The binder covered a greasy patch on the strands of a YdhG-like domain-containing protein from unclassified Acidobacteriota, along with neighbouring basic loops and a strand near the C-terminus. It was a 94-residue minibinder. All structures here were modelled, and every effect on binding is a prediction drawn from them, not a measurement.

Target: MTKPPAELLEFLHRYDPAIQSLALGLRKVVHEEMAPCHEYIFEMRSKVVLVYGATERVIRDGICIIGVFAKHVNLAFQHGTDLEDRSGVLKGTGKAMRHLSLKKLSELDRPEIRAYLRQARKRAGLRRLRRPTADAVVTRVKVKSPARRTRGGPPTFYRLS

Starting binder: MGEFYSDEDSGFSLEYVDADGNRVRATLLKDYAEDFTPMEKEFFRMVSEDEITDDELDLVVEILAETVFPKLKKEGVRMVYLYNGDEAIAAVEL

Structure prediction before any mutation:
């Protein structure tokens, strides 16, 4: 298992050690069940997000998300309503997305977590052309902008070609 | 529990002038919901709930450029403003 990106470890430093361990532990479980795939890691103001997708367009071709919060870690599935959930463990009120919340590292031993991930991978493989032959997770980390928007400033201009 | 993963709206809206010269205000996840995957919708909700970073805004505009903006361009729209709540955060020339 490769070391986590240095940037991810930096993003996680603001969290309690228990949450750091839980996030990294869940990431390891996702890598084990979902490889090969693409991973895109963001640091947000109040959270850290890891998005997993079948292609480099991880938001558009997304399968699941790890969300790291102050006191818990969420694992969310884009098509969570398609997952077998006989015990009603998955939460959410949306039409498709469902999640579960984890608070302790020991919860990673719950068998339904890996079962959900296997189903999600199988579903993604059945719907999309598989990515190139790499057997690992291709990770990108969103590079922080050197400038942040200030409140009340002019809107950022874009010209689409 | 603080849940971010739902079908609820985001604070994002678009403002533009349509082909007839009327100002239009459209709520992104209400008026264009069919154009986005559930993952994209959740991403919009997540990043609209706090002060958006430049990197996050770039990603939002990239998604719109592949979904909504081509439709608006075909309708003759030349300039679109993206709002988060009352704040214009992007101005996009199509």
């Amino acid at each position: 298992m490769t070391k986590p990106p240095a940037e991810l470890l930096e993003f996680l430093h603001r969290y309690d050690p228990a949450i750091q361990s839980l996030a990294l532990g869940l990431r390891k479980v996702v890598h084990e069940e979902m490889a090969p795939c693409h991973e895109y890691i963001f640091e947000m103001r109040s959270k850290v997000v890891l998005v997993y997708g079948a292609t480099e367009r991880v938001i558009r071709d997304g399968i699941c998300i790890i969300g790291v919060f102050a006191k818990h870690v969420n694992l969310a599935f884009q098509h969570g309503t398609d997952l077998e959930d006989r015990s009603g463990v998955l939460k959410g009120t949306g039409k498709a997305m469902r999640h579960l919340s984890l608070k302790k590292l020991s919860e990673l031993d719950r068998p339904e977590i890996r079962a959900y991930l296997r189903q999600a991978r199988k579903r993604a493989g059945l719907r999309r052309l598989r990515r190139p032959t790499a057997d690992a997770v291709v990770t990108r980390v969103k590079v922080k902008s050197p400038a942040r928007r200030t409140r009340g400033g002019p809107p950022t201009f874009y010209r689409l070609s | 529990m603080g849940e971010f993963y739902s079908d609820e709206d985001s604070g994002f809206s678009l403002e533009y002038v349509d082909a007839d010269g009327n100002r239009v205000r459209a709520t992104l996840l209400k008026d264009y919901a069919e154009d986005f995957t559930p993952m994209e919708k959740e991403f919009f909700r997540m990043v609209s709930e706090d002060e958006i970073t430049d990197d996050e805004l770039d990603l939002v505009v990239e998604i719109l450029a592949e979904t909504v903006f081509p439709k608006l361009k075909k309708e003759g729209v030349r300039m679109v403003y993206l709002y988060n709540g009352d704040e214009a955060i992007a101005a996009v020339e199509l």

At the start, binder M39 on helix 2 sat in the patch, while helix 3 lay against target Y158 and L160. The binder's strand 4 paired with the target backbone from T156 to L160.

## Trial 1: M39S+A90D

Modelling placed M39S+A90D far below the starting design. Binder M39 had nestled among target V51, I59, I63 and I65, and binder A90 had rested on target Y158. The variant could not be placed reliably. Serine probably left the patch unfilled, and aspartate would put charge against an aromatic ring, but either edit could have been responsible.

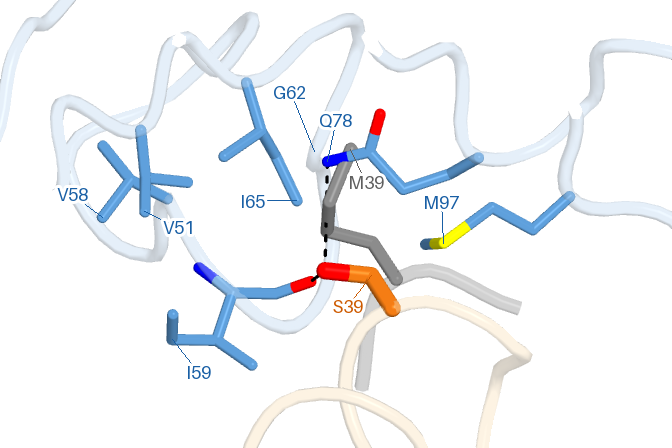
M39S near target V51, I59, I65 and Q78, with the old side chain gray, the new one orange and target residues blue. Only one of the repeated predictions is pictured each time, with dashes for its possible hydrogen bonds; only those that persist from model to model count as bonds in the text.

## Trial 2: Y5L+L59I

With Y5L+L59I, predicted affinity improved, and the pair became the running best. Binder loop residue Y5 had leaned on target M97, whereas leucine only grazed target I65. Binder position 59, on helix 3, made no lasting contact with either side chain. The contacts did not explain the gain.

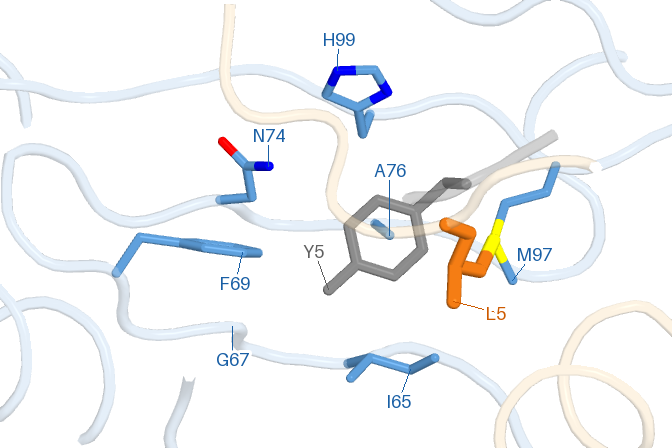
Y5L beside target I65, A76, M97 and H99.

## Trial 3: E56M+I89V

The E56M+I89V variant outperformed the running best in predicted binding and replaced it. On binder helix 3, position 56 traded a salt bridge with target K142 for contact with target F42, a ring well suited to methionine's flexible, nonpolar chain. Binder V89 kept isoleucine's backbone pairing with target T156. Binder F43 also reached target F42, so better coverage of that ring plausibly helped.

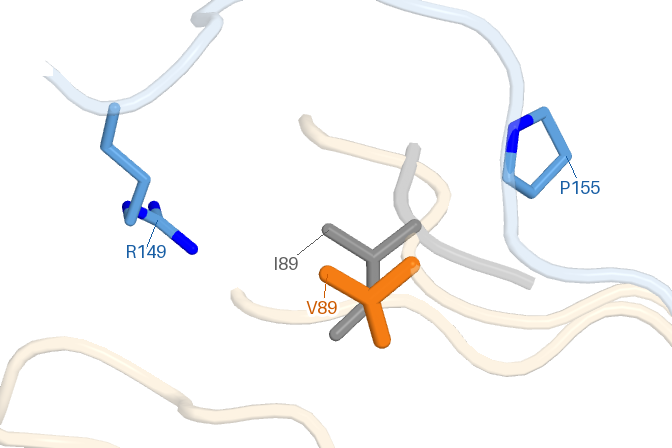
I89V beside target R149 and P155.

## Trial 4: L5Y+D54S

The predicted outlook for L5Y+D54S was positive, and both edits were carried forward. Binder L5 had no persistent partner by then, while the restored tyrosine spread across target A76, M97 and H99. On helix 3, binder S54 brushed target A147 and Y158, where aspartate had held nothing. The broad ring may have helped, though its effect was not separated from the serine's.

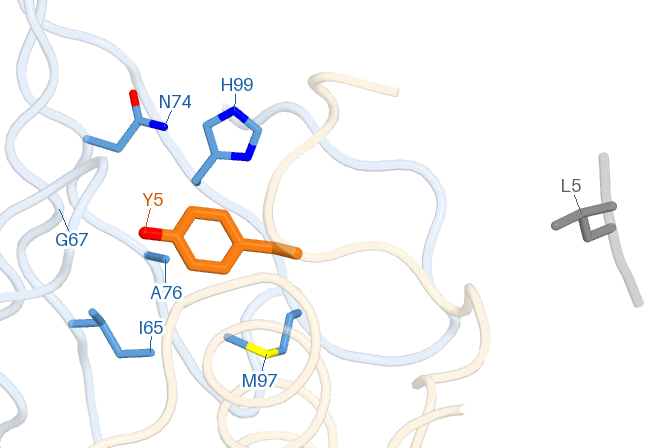
L5Y near target A76, M97 and H99, with the old binder laid onto the new pose.

## Trial 5: F36Y+E42I

F36Y+E42I gave a far worse predicted binder than the running best. Binder loop position 36 stayed off the target, but I42 on helix 2 lost glutamate's contact with target M97. The pose shifted, and binder F4 and Y5 lost contacts. A short, branched side chain may have lacked the reach needed at position 42.

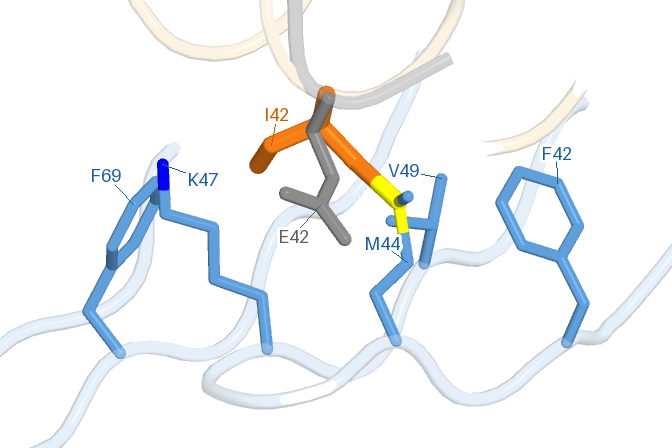
E42I with target F42, M44, K47, V49 and F69, the old binder laid onto the new pose.

## Trial 6: V47A+D55N

Modelling put V47A+D55N below the running best. Shortening binder V47 on helix 2 removed a light touch on target M44. Binder N55 stayed against target K142 and added hydrogen bonds to the backbone of target E43 and K144, while binder F4 and Y5 lost contacts. Removing a negative charge beside lysines may have cost more than the new bonds returned.

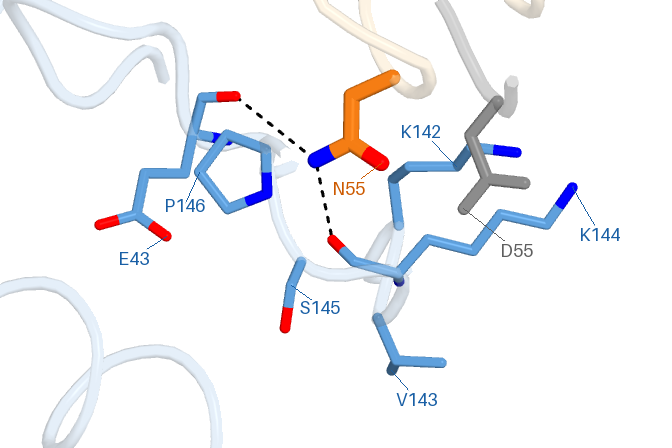
D55N among target E43, K142 and K144.

## Trial 7: D50W+V61D

Predicted affinity fell sharply with D50W+V61D, which yielded no trustworthy pose. Binder loop residue D50 had fitted against target M44 and R45, hydrogen bonding to the latter's backbone. Binder V61 on helix 3 had touched target Y158. Tryptophan could have crowded the polar turn, and aspartate could have spoiled a nonpolar contact.

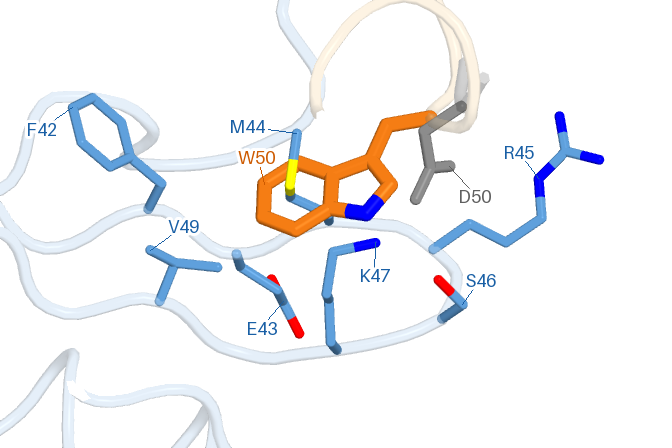
D50W near target M44, R45, S46 and K47, with the variant laid onto the earlier design's pose.

## Trial 8: D35H+A88L

The D35H+A88L variant roughly matched the running best in predicted binding and was not kept. Binder position 35, on helix 1, retained its backbone hydrogen bond to target R60, which needs no particular side chain. Binder L88 stayed on target P155 and gained a backbone bond to target R149, while binder A91 lost P155. Both positions appeared tolerant.

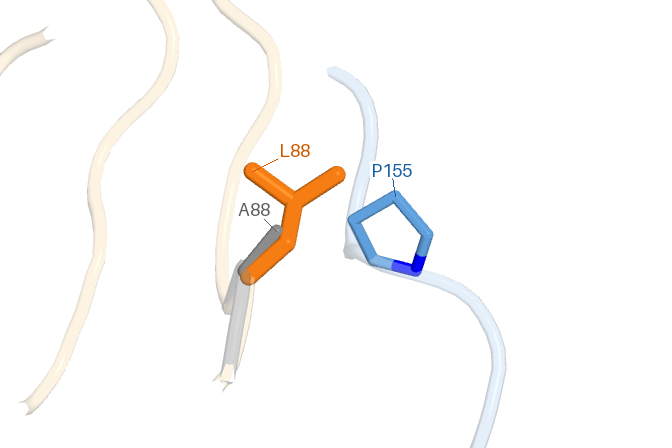
A88L beside target P155.

## Trial 9: T53V+A90E

For T53V+A90E, the predicted outlook was strongly negative. Binder loop position 53 had no regular target contact before or after. On strand 4, alanine's fit against target Y158 gave way to glutamate skimming target P155, T156 and Y158, and the pose moved. Together with trial 1, this suggested that an acid suits binder position 90 poorly, though neither substitution was tested alone.

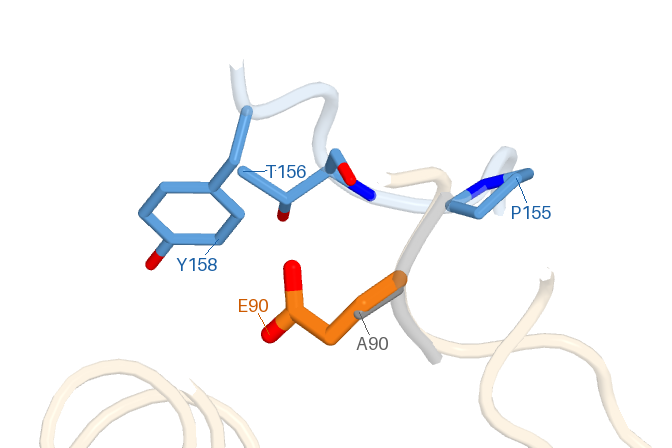
A90E beside target P155, T156 and Y158.

## Trial 10: M46R+V61Y

M46R+V61Y made a much worse binder in the prediction. Binder M46 on helix 2 had contacted target M44, K47 and V49. Arginine kept only M44 and brought positive charge close to K47, a likely repulsion. Binder Y61 remained on target Y158 and added a hydrogen bond to the target R159 backbone, although its bulk may also have been a burden.

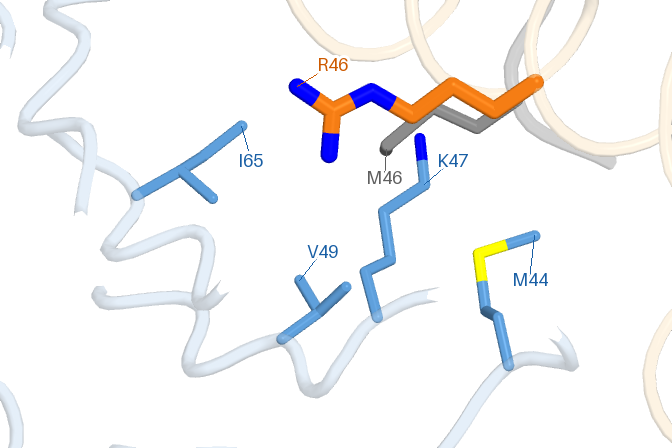
M46R among target M44, K47, V49 and I65.

## Trial 11: D50Y+A91V

Modelling ranked D50Y+A91V far below the running best. Locally, both edits added contacts: binder Y50 reached target K47 and hydrogen bonded to S46, and binder V91 reached target F157 with strand pairing intact. However, aspartate's bond to the target R45 backbone disappeared, and binder Y5 and P38 lost contacts. As in trial 7, an aromatic may have fitted this turn poorly.

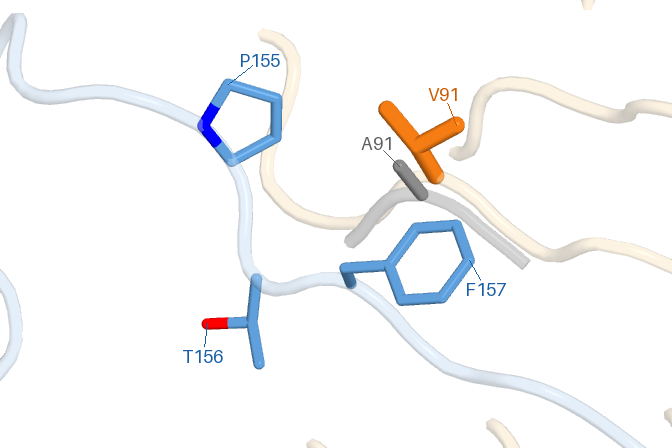
A91V beside target P155, T156 and F157.

## Trial 12: E42R+E87Q

With E42R+E87Q, predicted affinity worsened greatly. Binder R42 still touched target M97, but Q87 on strand 4 lost glutamate's salt bridge to target R149 and its hydrogen bond to the target G152 backbone. Binder F4 and Y5 lost contacts too. Both edits made the binder more positive, which probably suited this basic surface badly.

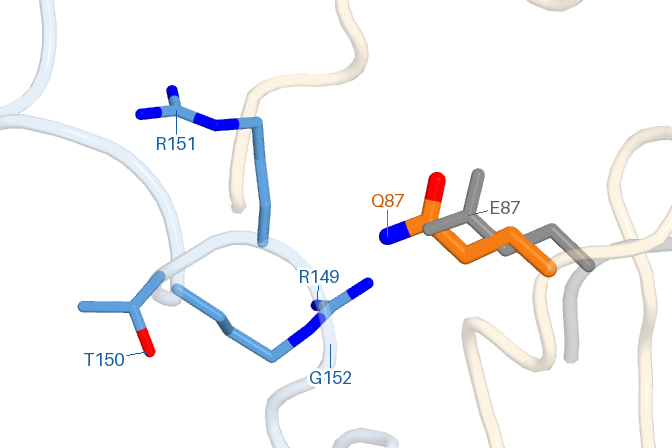
E87Q near target R149, R151 and G152.

## Trial 13: V47F+I52Y

The V47F+I52Y variant underperformed the running best in predicted binding. Binder F47 only grazed target M44, as valine had, and binder loop position 52 swapped a faint contact with target R149 for one with R148. The larger rings gained little, while the salt bridge from binder E87 to target R149 and some binder Y5 contacts were lost, possibly explaining the decline.

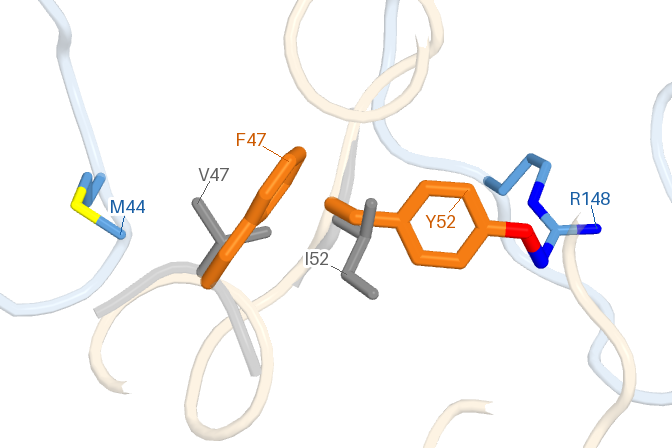
I52Y and V47F with target R148 and M44.

## Trial 14: I59V+F69L

The predicted outlook for I59V+F69L was about neutral, so the running best stood. Binder position 59 remained in marginal contact with target I59 and now also brushed target K142. Binder L69, on helix 3, touched target L160 more lightly than phenylalanine had. Smaller hydrophobic side chains seemed acceptable at both sites.

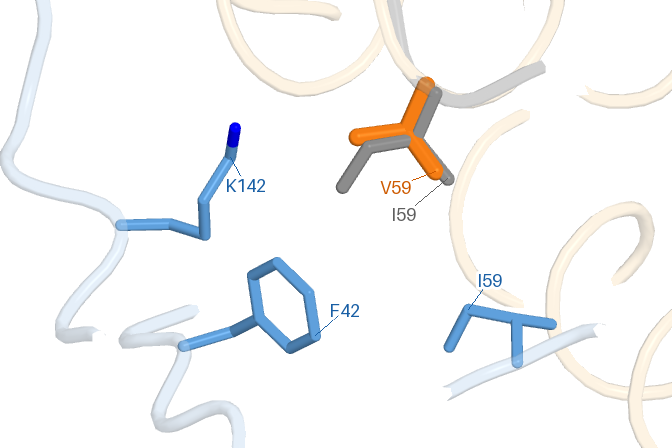
Binder I59V near target F42, I59 and K142.

## Trial 15: E42M+F43L

E42M+F43L produced a better predicted binder and became the running best. On helix 2, binder M42 kept target M97 and added target I65, while binder L43 preserved phenylalanine's contacts with target F42 and I59. Binder D50 also gained a salt bridge to target K47. An unbranched, nonpolar chain at binder position 42 plausibly suited the patch, although the leucine may have contributed.

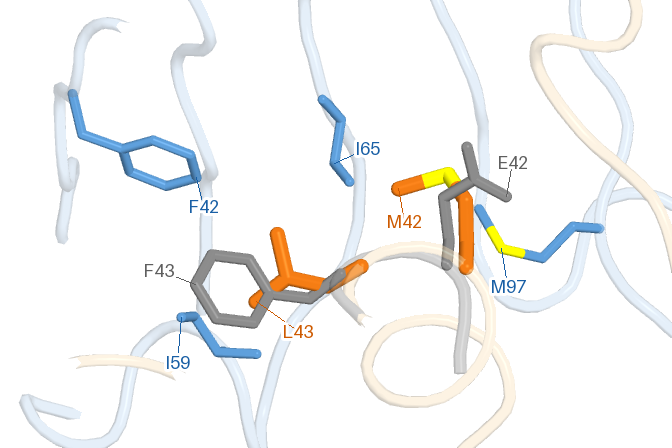
F43L and E42M against target F42, I59, I65 and M97.

## Trial 16: D35E+M42Q

Modelling placed D35E+M42Q about level with the running best, and it was not adopted. Binder E35 retained the backbone bond to target R60. Binder Q42 kept target M97 but lost I65. That this cost little suggested a long, uncharged chain could suffice here, and cautioned against crediting the previous gain to the I65 contact.

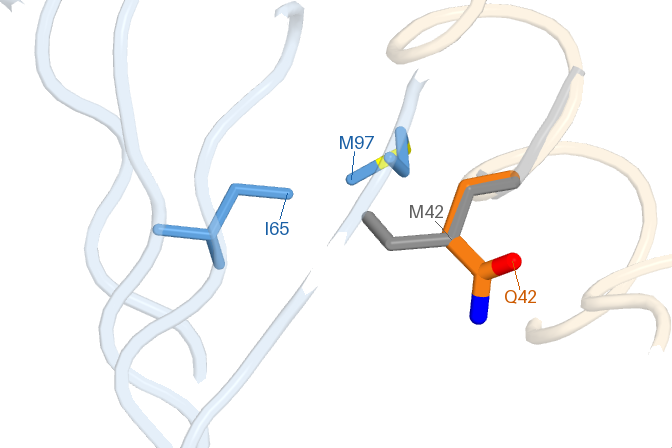
M42Q beside target I65 and M97.

## What this target wants

The overall best came from trial 15 and carried E42M+F43L+D54S+E56M+L59I+I89V, with position 5 back at tyrosine. It was predicted to bind far better than the start, with a confidently modelled interface.

Final binder: MGEFYSDEDSGFSLEYVDADGNRVRATLLKDYAEDFTPMEKMLFRMVSEDEITSDMLDIVVEILAETVFPKLKKEGVRMVYLYNGDEAVAAVEL

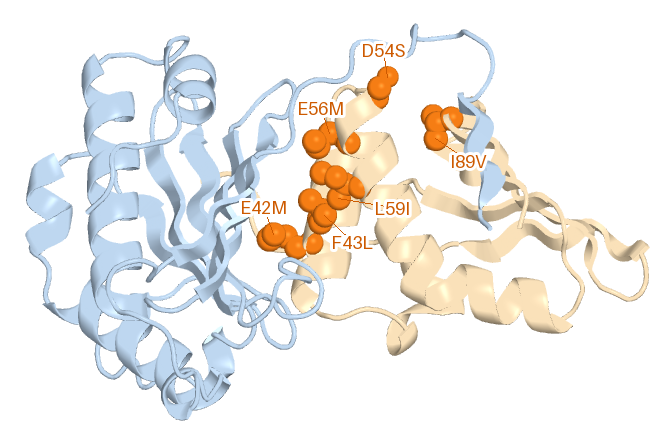
The whole final complex, with the target pale blue, the binder pale orange and side chains that differ from the start as orange spheres.

Every edit came paired, so advice on single positions remains an inference. The predictions favored a nonpolar core, with binder M39 against target V51 and I65, a long, uncharged residue at 42 reaching target M97, and binder L43, M46 and M56 covering target F42 and M44. They also favored strand pairing through binder V89, A91 and E93, with small nonpolar residues at binder 61 and 90 against target Y158.

Around that core, the models favored acids facing the basic loops, notably binder D50 at the target R45 to K47 turn and binder E87 at target R149. Binder positions 35, 59, 69 and 88 tolerated the changes tried. Binder Y5 contacts often vanished in poorer variants but were also absent from the final interface, so they were not clearly essential.

The predictions argued against shrinking binder M39, placing acids at 61 or 90, and adding arginine at 42 or 46. They also disfavored isoleucine at binder 42 and aromatics at 50 or 61, even when those rings made new local contacts.